A tryptophan on a surface loop marked the binding site on this target, an SGNH hydrolase-type esterase domain-containing protein from Bacillota. A 90-residue minibinder met the site with a sheet, a helix and the loop following that helix. All structures and binding effects described here were predicted by computation rather than measured.

Target sequence: MKTNTSIFAFIGDSITEGWGLADYLHERYTTWLQDRFPQYEFLNFGSSGATLQSQFDMGYQHTLAFSASQKADIDKVFLFLGANDVWYWTSEKTFKEEYEHLINQYKKSDVILITPLQMNVGSYAERKLAQIRKLILEIGAEHGFAVIDLYTLSKKDWLSFDGIHPTAAGQKHIADAIGNWINQHPEFF

Starting binder: MRLLIAVAKVKTEEGIKGVMISADEGEVMIIPSESFLEMLIRMLEYMDDDDYKEVPVTDEDRDKVKEVVAKELGVSKEDVEILKEKLFEK

Predicted starting complex, target first:
């Protein structure tokens, strides 16, 4: 008999996969979430380097993680992409259309959007991330998707020496922010 | 305080690997694909800091990057090809 355990999947890049961590399977944020909420099942579909925009070779929809996510029976999808698009930017129109297209690939699930973390790699990235955050908030408002605004909650001291990828402690902070959001929004669970 | 960051290719017994290095902290991270390596090089090209000033990297700094990689991966310094580096100092 099929269980009633809700399945929450995280669709993401290197931050979700846990690149740069010494023991990524135990230190990435989805493992912390699984420990905090044993009543749910958390799936990690992170793919290091993935962009949201699919015209690039690293587009999330080209990854094995995407293919795997399409085979899973998922109740809630958390979309946590867009940080890598800073380096491969085209236009707001293209980014928004590609984001909406990816959302539609998960139309059988309830979709929750997550804005990218702040980075500590200079003013170009700061401006582009603020732009991407704004677009994700607009998409959420226009289509009625909940958005976890990690951009606003994040701090630069969550990041390793590269100014992009969280430390193990930073991953724990991400898990805390998402977990607190889950507890504060029982209408989605 | 200073921050010496590099991206390199390293010839190992398992093949050529991309790495990102924080030389002063002795940290080396394996880059899992050529596309991700290219992205990290782009990232480093854009990298800046409000509090730390970019200063020229010397041959001694580059040697330190190679020493850190050689030690952490068990290779010789000749097996390390630095692709991009930056040094920031306060």
């Amino acid at each position: 008999m099929k269980t009633n355990t809700s399945i929450f999947a995280f669709i993401g890049d290197s931050i979700t996969e846990g690149w740069g961590l010494a023991d990524y399977l135990h230190e990435r944020y989805t493992t912390w979430l699984q420990d905090r909420f044993p009543q749910y099942e958390f799936l990690n579909f992170g793919s290091s380097g993935a962009t949201l925009q699919s015209q690039f070779d690293m587009g999330y929809q080209h990854t094995l993680a995407f293919s795997a996510s399409q085979k899973a029976d998922i109740d809630k999808v958390f979309l946590f992409l867009g940080a890598n698009d800073v380096w491969y930017w085209t236009s707001e129109k293209t980014f928004k259309e590609e984001y909406e297209h990816l959302i539609n690939q998960y139309k059988k699930s309830d979709v929750i959007l997550i804005t990218p973390l702040q980075m500590n790699v200079g003013s170009y990235a700061e401006r582009k991330l603020a732009q991407i955050r704004k677009l994700i908030l607009e998409i959420g408002a226009e289509h009625g998707f909940a958005v976890i605004d990690l951009y606003t909650l994040s701090k630069k001291d969550w990041l390793s020496f590269d100014g992009i990828h969280p430390t193990a402690a930073g991953q724990k902070h991400i898990a805390d922010a998402i977990g607190n959001w889950i507890n504060q929004h029982p209408e989605f669970f | 305080m200073r921050l010496l960051i590099a991206v390199a290719k390293v010839k190992t017994e398992e093949g050529i690997k991309g790495v990102m290095i924080s030389a002063d902290e002795g940290e080396v991270m394996i880059i899992p694909s050529e596309s991700f390596l290219e992205m990290l090089i782009r990232m480093l090209e854009y990298m800046d800091d409000d509090d730390y000033k970019e200063v020229p990297v010397t041959d001694e700094d580059r040697d330190k990057v190679k020493e850190v990689v050689a030690k952490e991966l068990g290779v010789s310094k000749e097996d390390v090809e630095i692709l991009k580096e930056k040094l920031f100092e306060k």

That tryptophan was the target's W19. Each step mutated the incumbent, the best binder so far, and mutations were carried forward only when predicted affinity increased.

## Step 1: M39→N

The binder's M39, in helix 1, rested against target residues G49, N84, W87 and Y88. With asparagine there, predicted affinity decreased sharply. The binder could no longer be placed reliably, probably because a short polar side chain suits this partly aromatic pocket poorly.

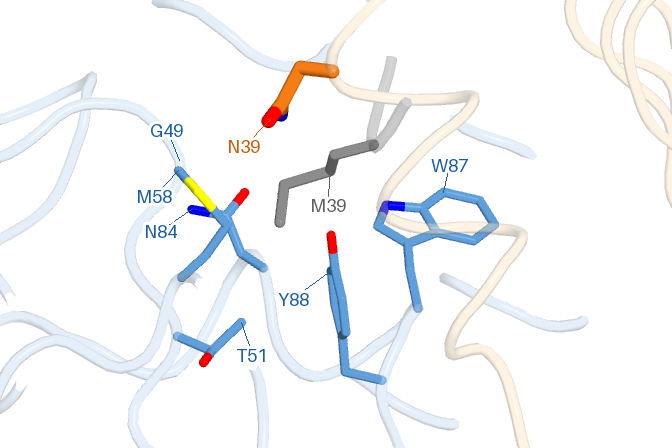
M39→N, with the old side chain in gray, the new in orange, and target residues including G49, N84, W87 and Y88 in blue. Dashes in these pictures mark polar contacts in a single prediction; a bond that most other predictions lack is treated as absent in the text.

## Step 2: D49→P

In the binder's loop, D49 only grazed the target's N120. Proline increased predicted affinity, and this variant became the incumbent. P49 brushed target residues N120, V121 and G122, while the neighboring D50 gained a salt bridge to the target's K156. Proline may have held the loop in a favorable shape.

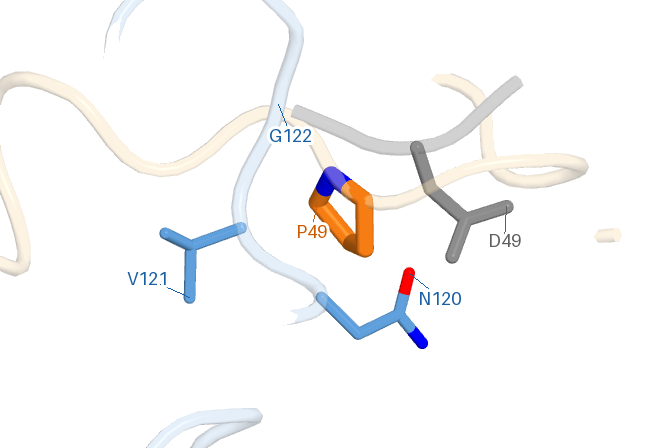
D49→P beside target residues N120, V121 and G122.

## Step 3: S22→L

S22, on the binder's second strand, lay against the target's F161. Predicted affinity decreased with leucine. L22 still touched the ring, but the binder's I5 and M29 lost contact with it, suggesting that the larger side chain crowded them out.

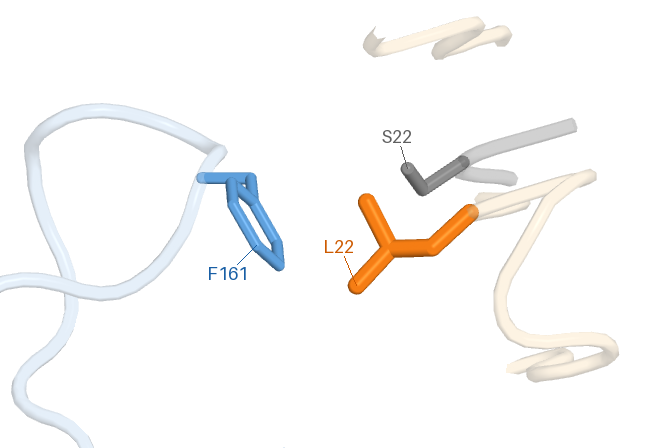
S22→L beside the target's F161.

## Step 4: D50→E

The binder's loop residue D50 paired with the target's K156 but also sat near the like-charged E126. Glutamate left predicted affinity about the same. E50 kept the salt bridge, avoided E126 and made a backbone hydrogen bond to the target's N120, apparently for little net benefit.

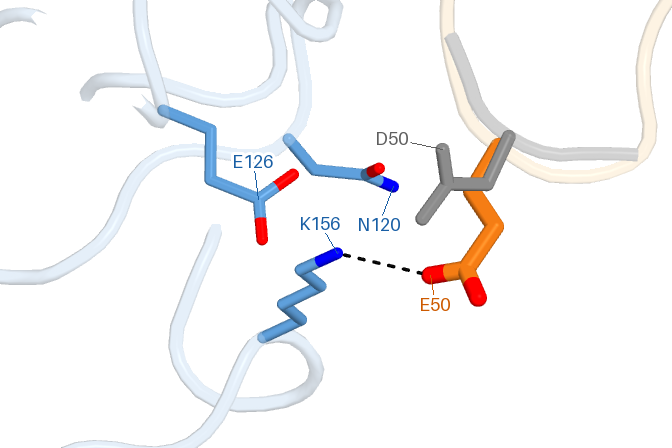
D50→E with target residues N120, E126 and K156.

## Step 5: D48→L

In the same loop, D48 made a backbone-to-backbone hydrogen bond with the target's V121. Predicted affinity held steady with leucine. L48 bonded the same way to both V121 and G122. Main-chain contacts likely explain why such different side chains were tolerated.

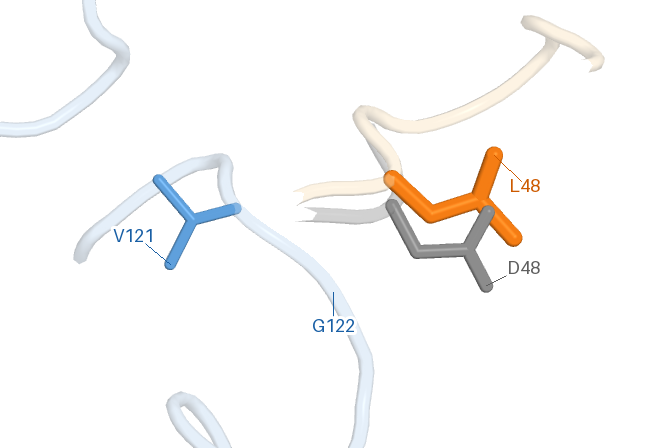
D48→L beside target residues V121 and G122.

## Step 6: E27→I

On the binder's third strand, E27 made only glancing contact with the target's F161. Isoleucine brought a large increase in predicted affinity and was kept. I27 settled against the ring, and the binder's D50 gained contact with the target's N120. A branched hydrocarbon plausibly covers a phenyl ring better than a carboxylate, which prefers water.

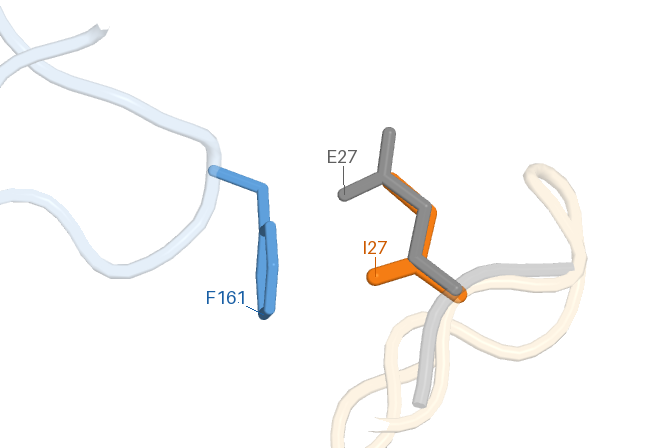
E27→I beside the target's F161.

## Step 7: M39→F and P49→D

The binder's M39 occupied the target's pocket of G49, N84, W87 and Y88, while P49 leaned on the target's N120. Together, these mutations greatly decreased predicted affinity, leaving no dependable model of the complex. Phenylalanine may have been too bulky, but undoing the helpful proline probably contributed too, and their shares could not be separated.

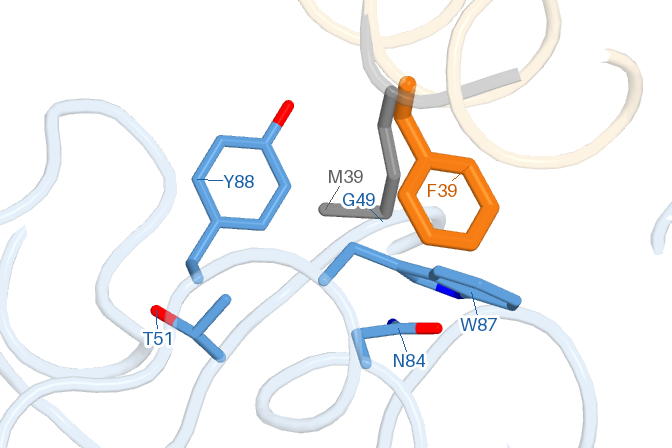
M39→F among target residues G49, T51, N84, W87 and Y88.

## Step 8: E38→Q and L40→N

In the binder's helix 1, E38 skimmed the target's Y88 and L40 pressed against its W19. The pair decreased predicted affinity. Q38 remained marginal, while N40 scarcely reached W19. Lost hydrophobic contact with the tryptophan is the likelier cause, though neither mutation was tested alone.

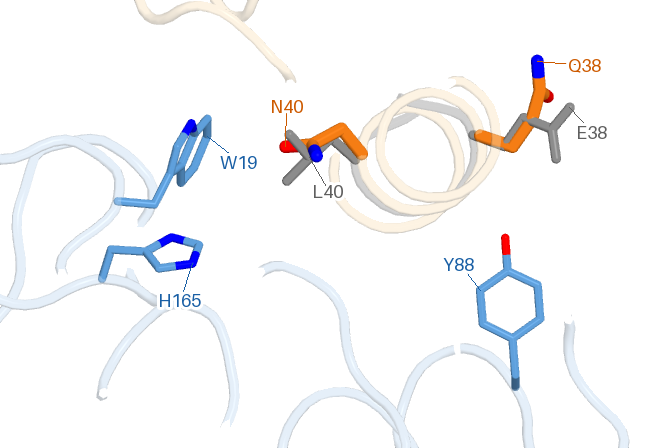
L40→N and E38→Q with target residues W19, Y88 and H165.

## Step 9: I30→F

I30, on the binder's third strand, formed a backbone hydrogen bond to the target's W19. Phenylalanine made no appreciable difference to predicted affinity. The bond persisted, presumably because it did not depend on the side chain.

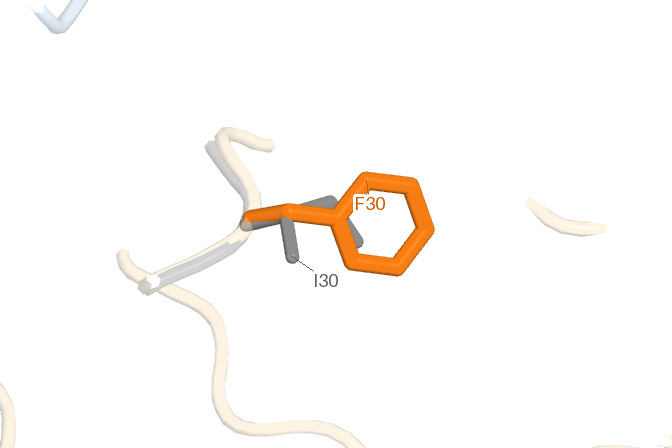
I30→F, with no target residue near enough to be drawn.

## Step 10: M39→L

Leucine replaced the binder's M39 amid target residues G49, N84, W87 and Y88. Predicted affinity was essentially unchanged. L39 lost G49 but retained the other contacts, suggesting that a medium-sized aliphatic side chain is enough here. The incumbent kept methionine.

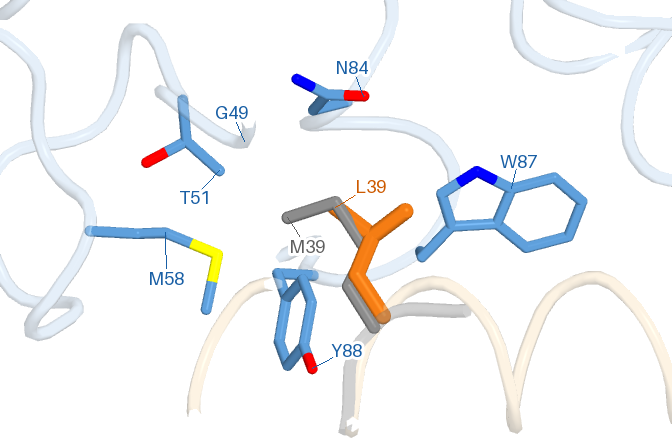
M39→L among target residues including G49, N84, W87 and Y88.

## Step 11: M29→R and R42→A

M29, on the binder's third strand, touched target residues W19, G20 and F161. In helix 1, R42 hydrogen-bonded to the backbone of the target's W87 and lay against Y88. Predicted affinity increased, and both mutations entered the incumbent.

R29 preserved methionine's contacts and added hydrogen bonds to the target's G20 backbone and S160, plus a salt bridge to D162. A42 hardly reached W87. The new polar network is a plausible source of the gain, although the two mutations were not separated.

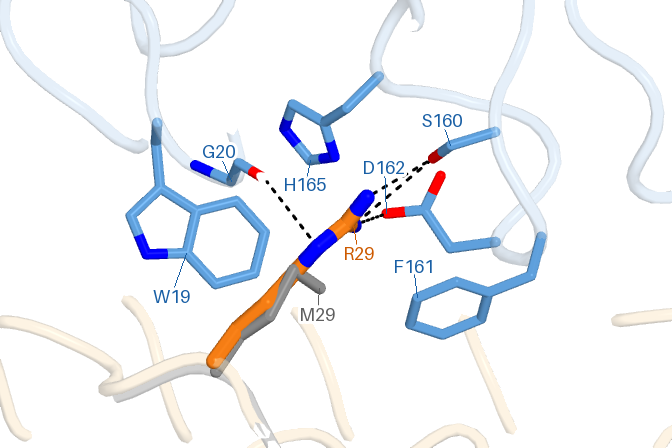
M29→R with target residues including W19, G20, S160, F161 and D162.

## Step 12: I21→V and R29→P

I21, on the binder's second strand, lightly touched the target's F161, while R29 held its network with G20, S160 and D162. This combination decreased predicted affinity. V21 remained peripheral. P29 kept the packing but none of the polar bonds, and the binder's P32 lost contact with the target's W19. Proline, which also fits strands poorly, is the more probable cause.

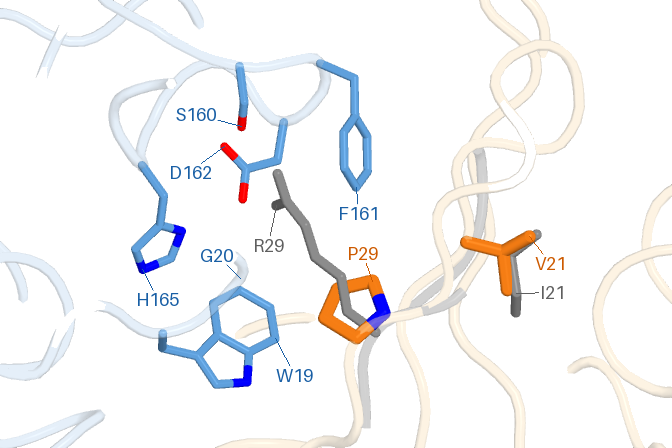
R29→P and I21→V near target residues including W19, S160, F161 and D162.

## Step 13: D50→E

By now the binder's D50 touched the target's N120 and made a backbone hydrogen bond to it, while still pairing with K156 near E126. Glutamate again left predicted affinity level. E50 retained both bonds but shed the N120 packing and the closeness to E126, changes that may have offset each other.

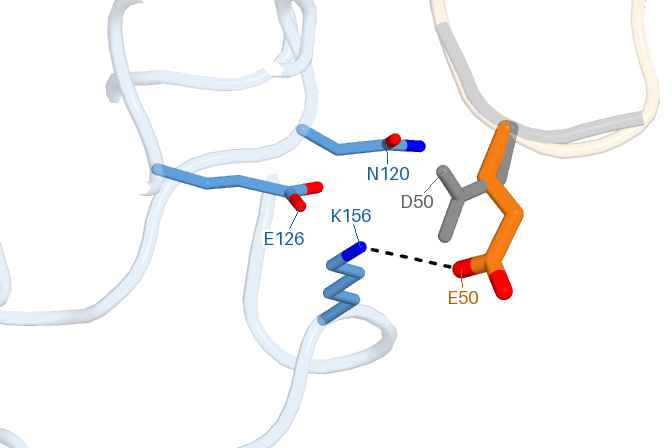
D50→E beside target residues N120, E126 and K156.

## Step 14: E38→D

The binder's helical E38 just reached the target's Y88. Shortening it to aspartate had no clear effect on predicted affinity. D38 made similarly faint contact, as might be expected at the rim of an interface.

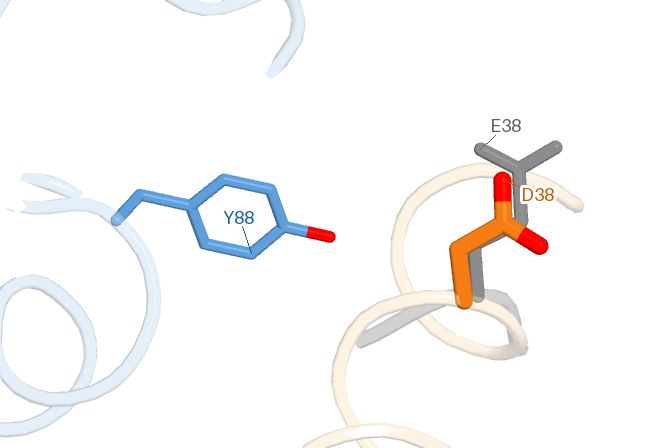
E38→D beside the target's Y88.

## Step 15: S22→L and A42→I

The binder's S22 sat against the target's F161, and A42 grazed its W87. With both enlarged, predicted affinity decreased. I42 made fuller contact with W87 and L22 stayed on F161, but the binder's L3 lost touch with that ring. The resemblance to step 3 points to crowding by leucine.

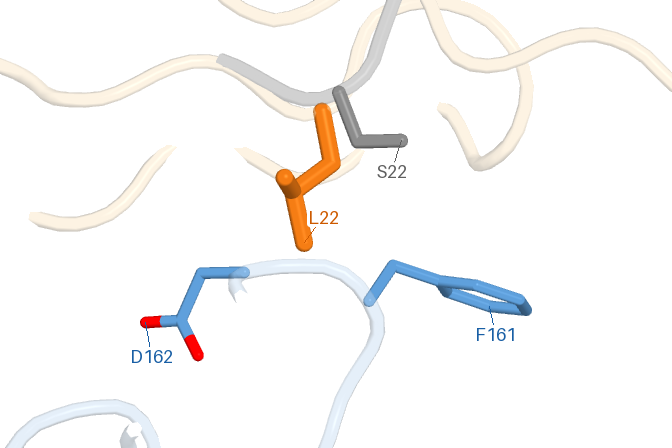
S22→L with target residues F161 and D162.

## Step 16: R29→Q

The binder's R29 lay along target residues W19, G20 and F161, bonding to G20, S160 and D162. Glutamine decreased predicted affinity. Q29 kept the packing and the G20 hydrogen bond but lost the links to S160 and D162, suggesting that arginine's reach and charge mattered.

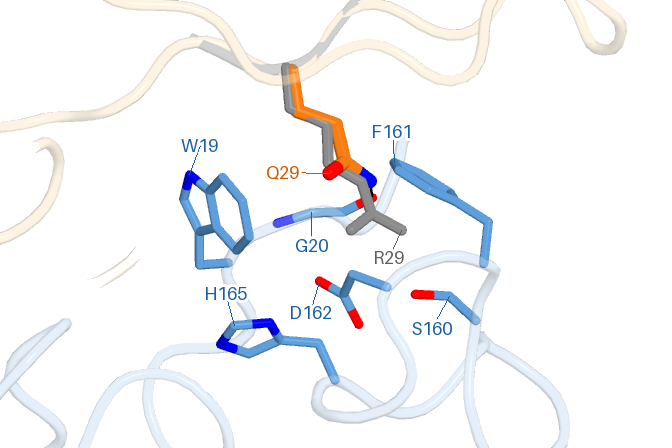
R29→Q with target residues including W19, G20, S160, F161 and D162.

## What the target wants

The best design came from step 11 and carried E27→I, M29→R, R42→A and D49→P. Its interface was modelled with confidence, and its predicted affinity was far above that of the start.

Final binder: MRLLIAVAKVKTEEGIKGVMISADEGIVRIIPSESFLEMLIAMLEYMDPDDYKEVPVTDEDRDKVKEVVAKELGVSKEDVEILKEKLFEK

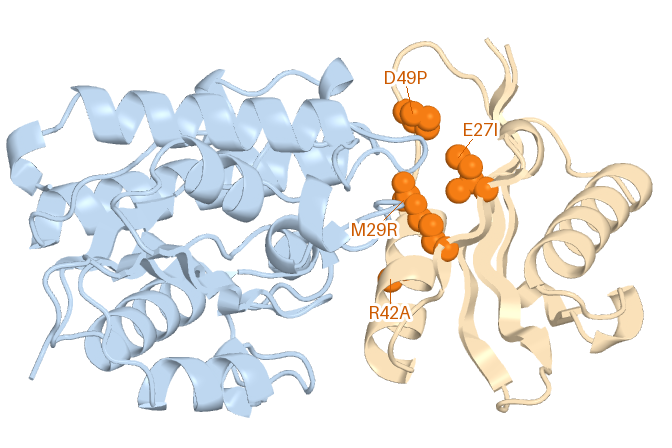
The final complex, with the target in pale blue, the binder in pale orange and side chains that differ from the start as orange spheres.

On the binder's sheet, the predictions favored hydrophobic isoleucine at 27 and small serine at 22 around the target's F161, with arginine at 29 reaching its S160 and D162. On the helix, they favored methionine or leucine at 39 beside the target's W87 and Y88, and probably a hydrophobic residue at 40 against W19. In the loop, they preferred proline at 49 and accepted either acidic residue at 50, opposite the target's K156.

Binder positions 30 and 48, which bonded through the backbone, tolerated the substitutions tried, and position 38 accepted a shorter acid. The predictions argued against leucine at 22, glutamine or probably proline at 29, and asparagine at 39. On less direct evidence, they also disfavored phenylalanine at 39 and asparagine at 40.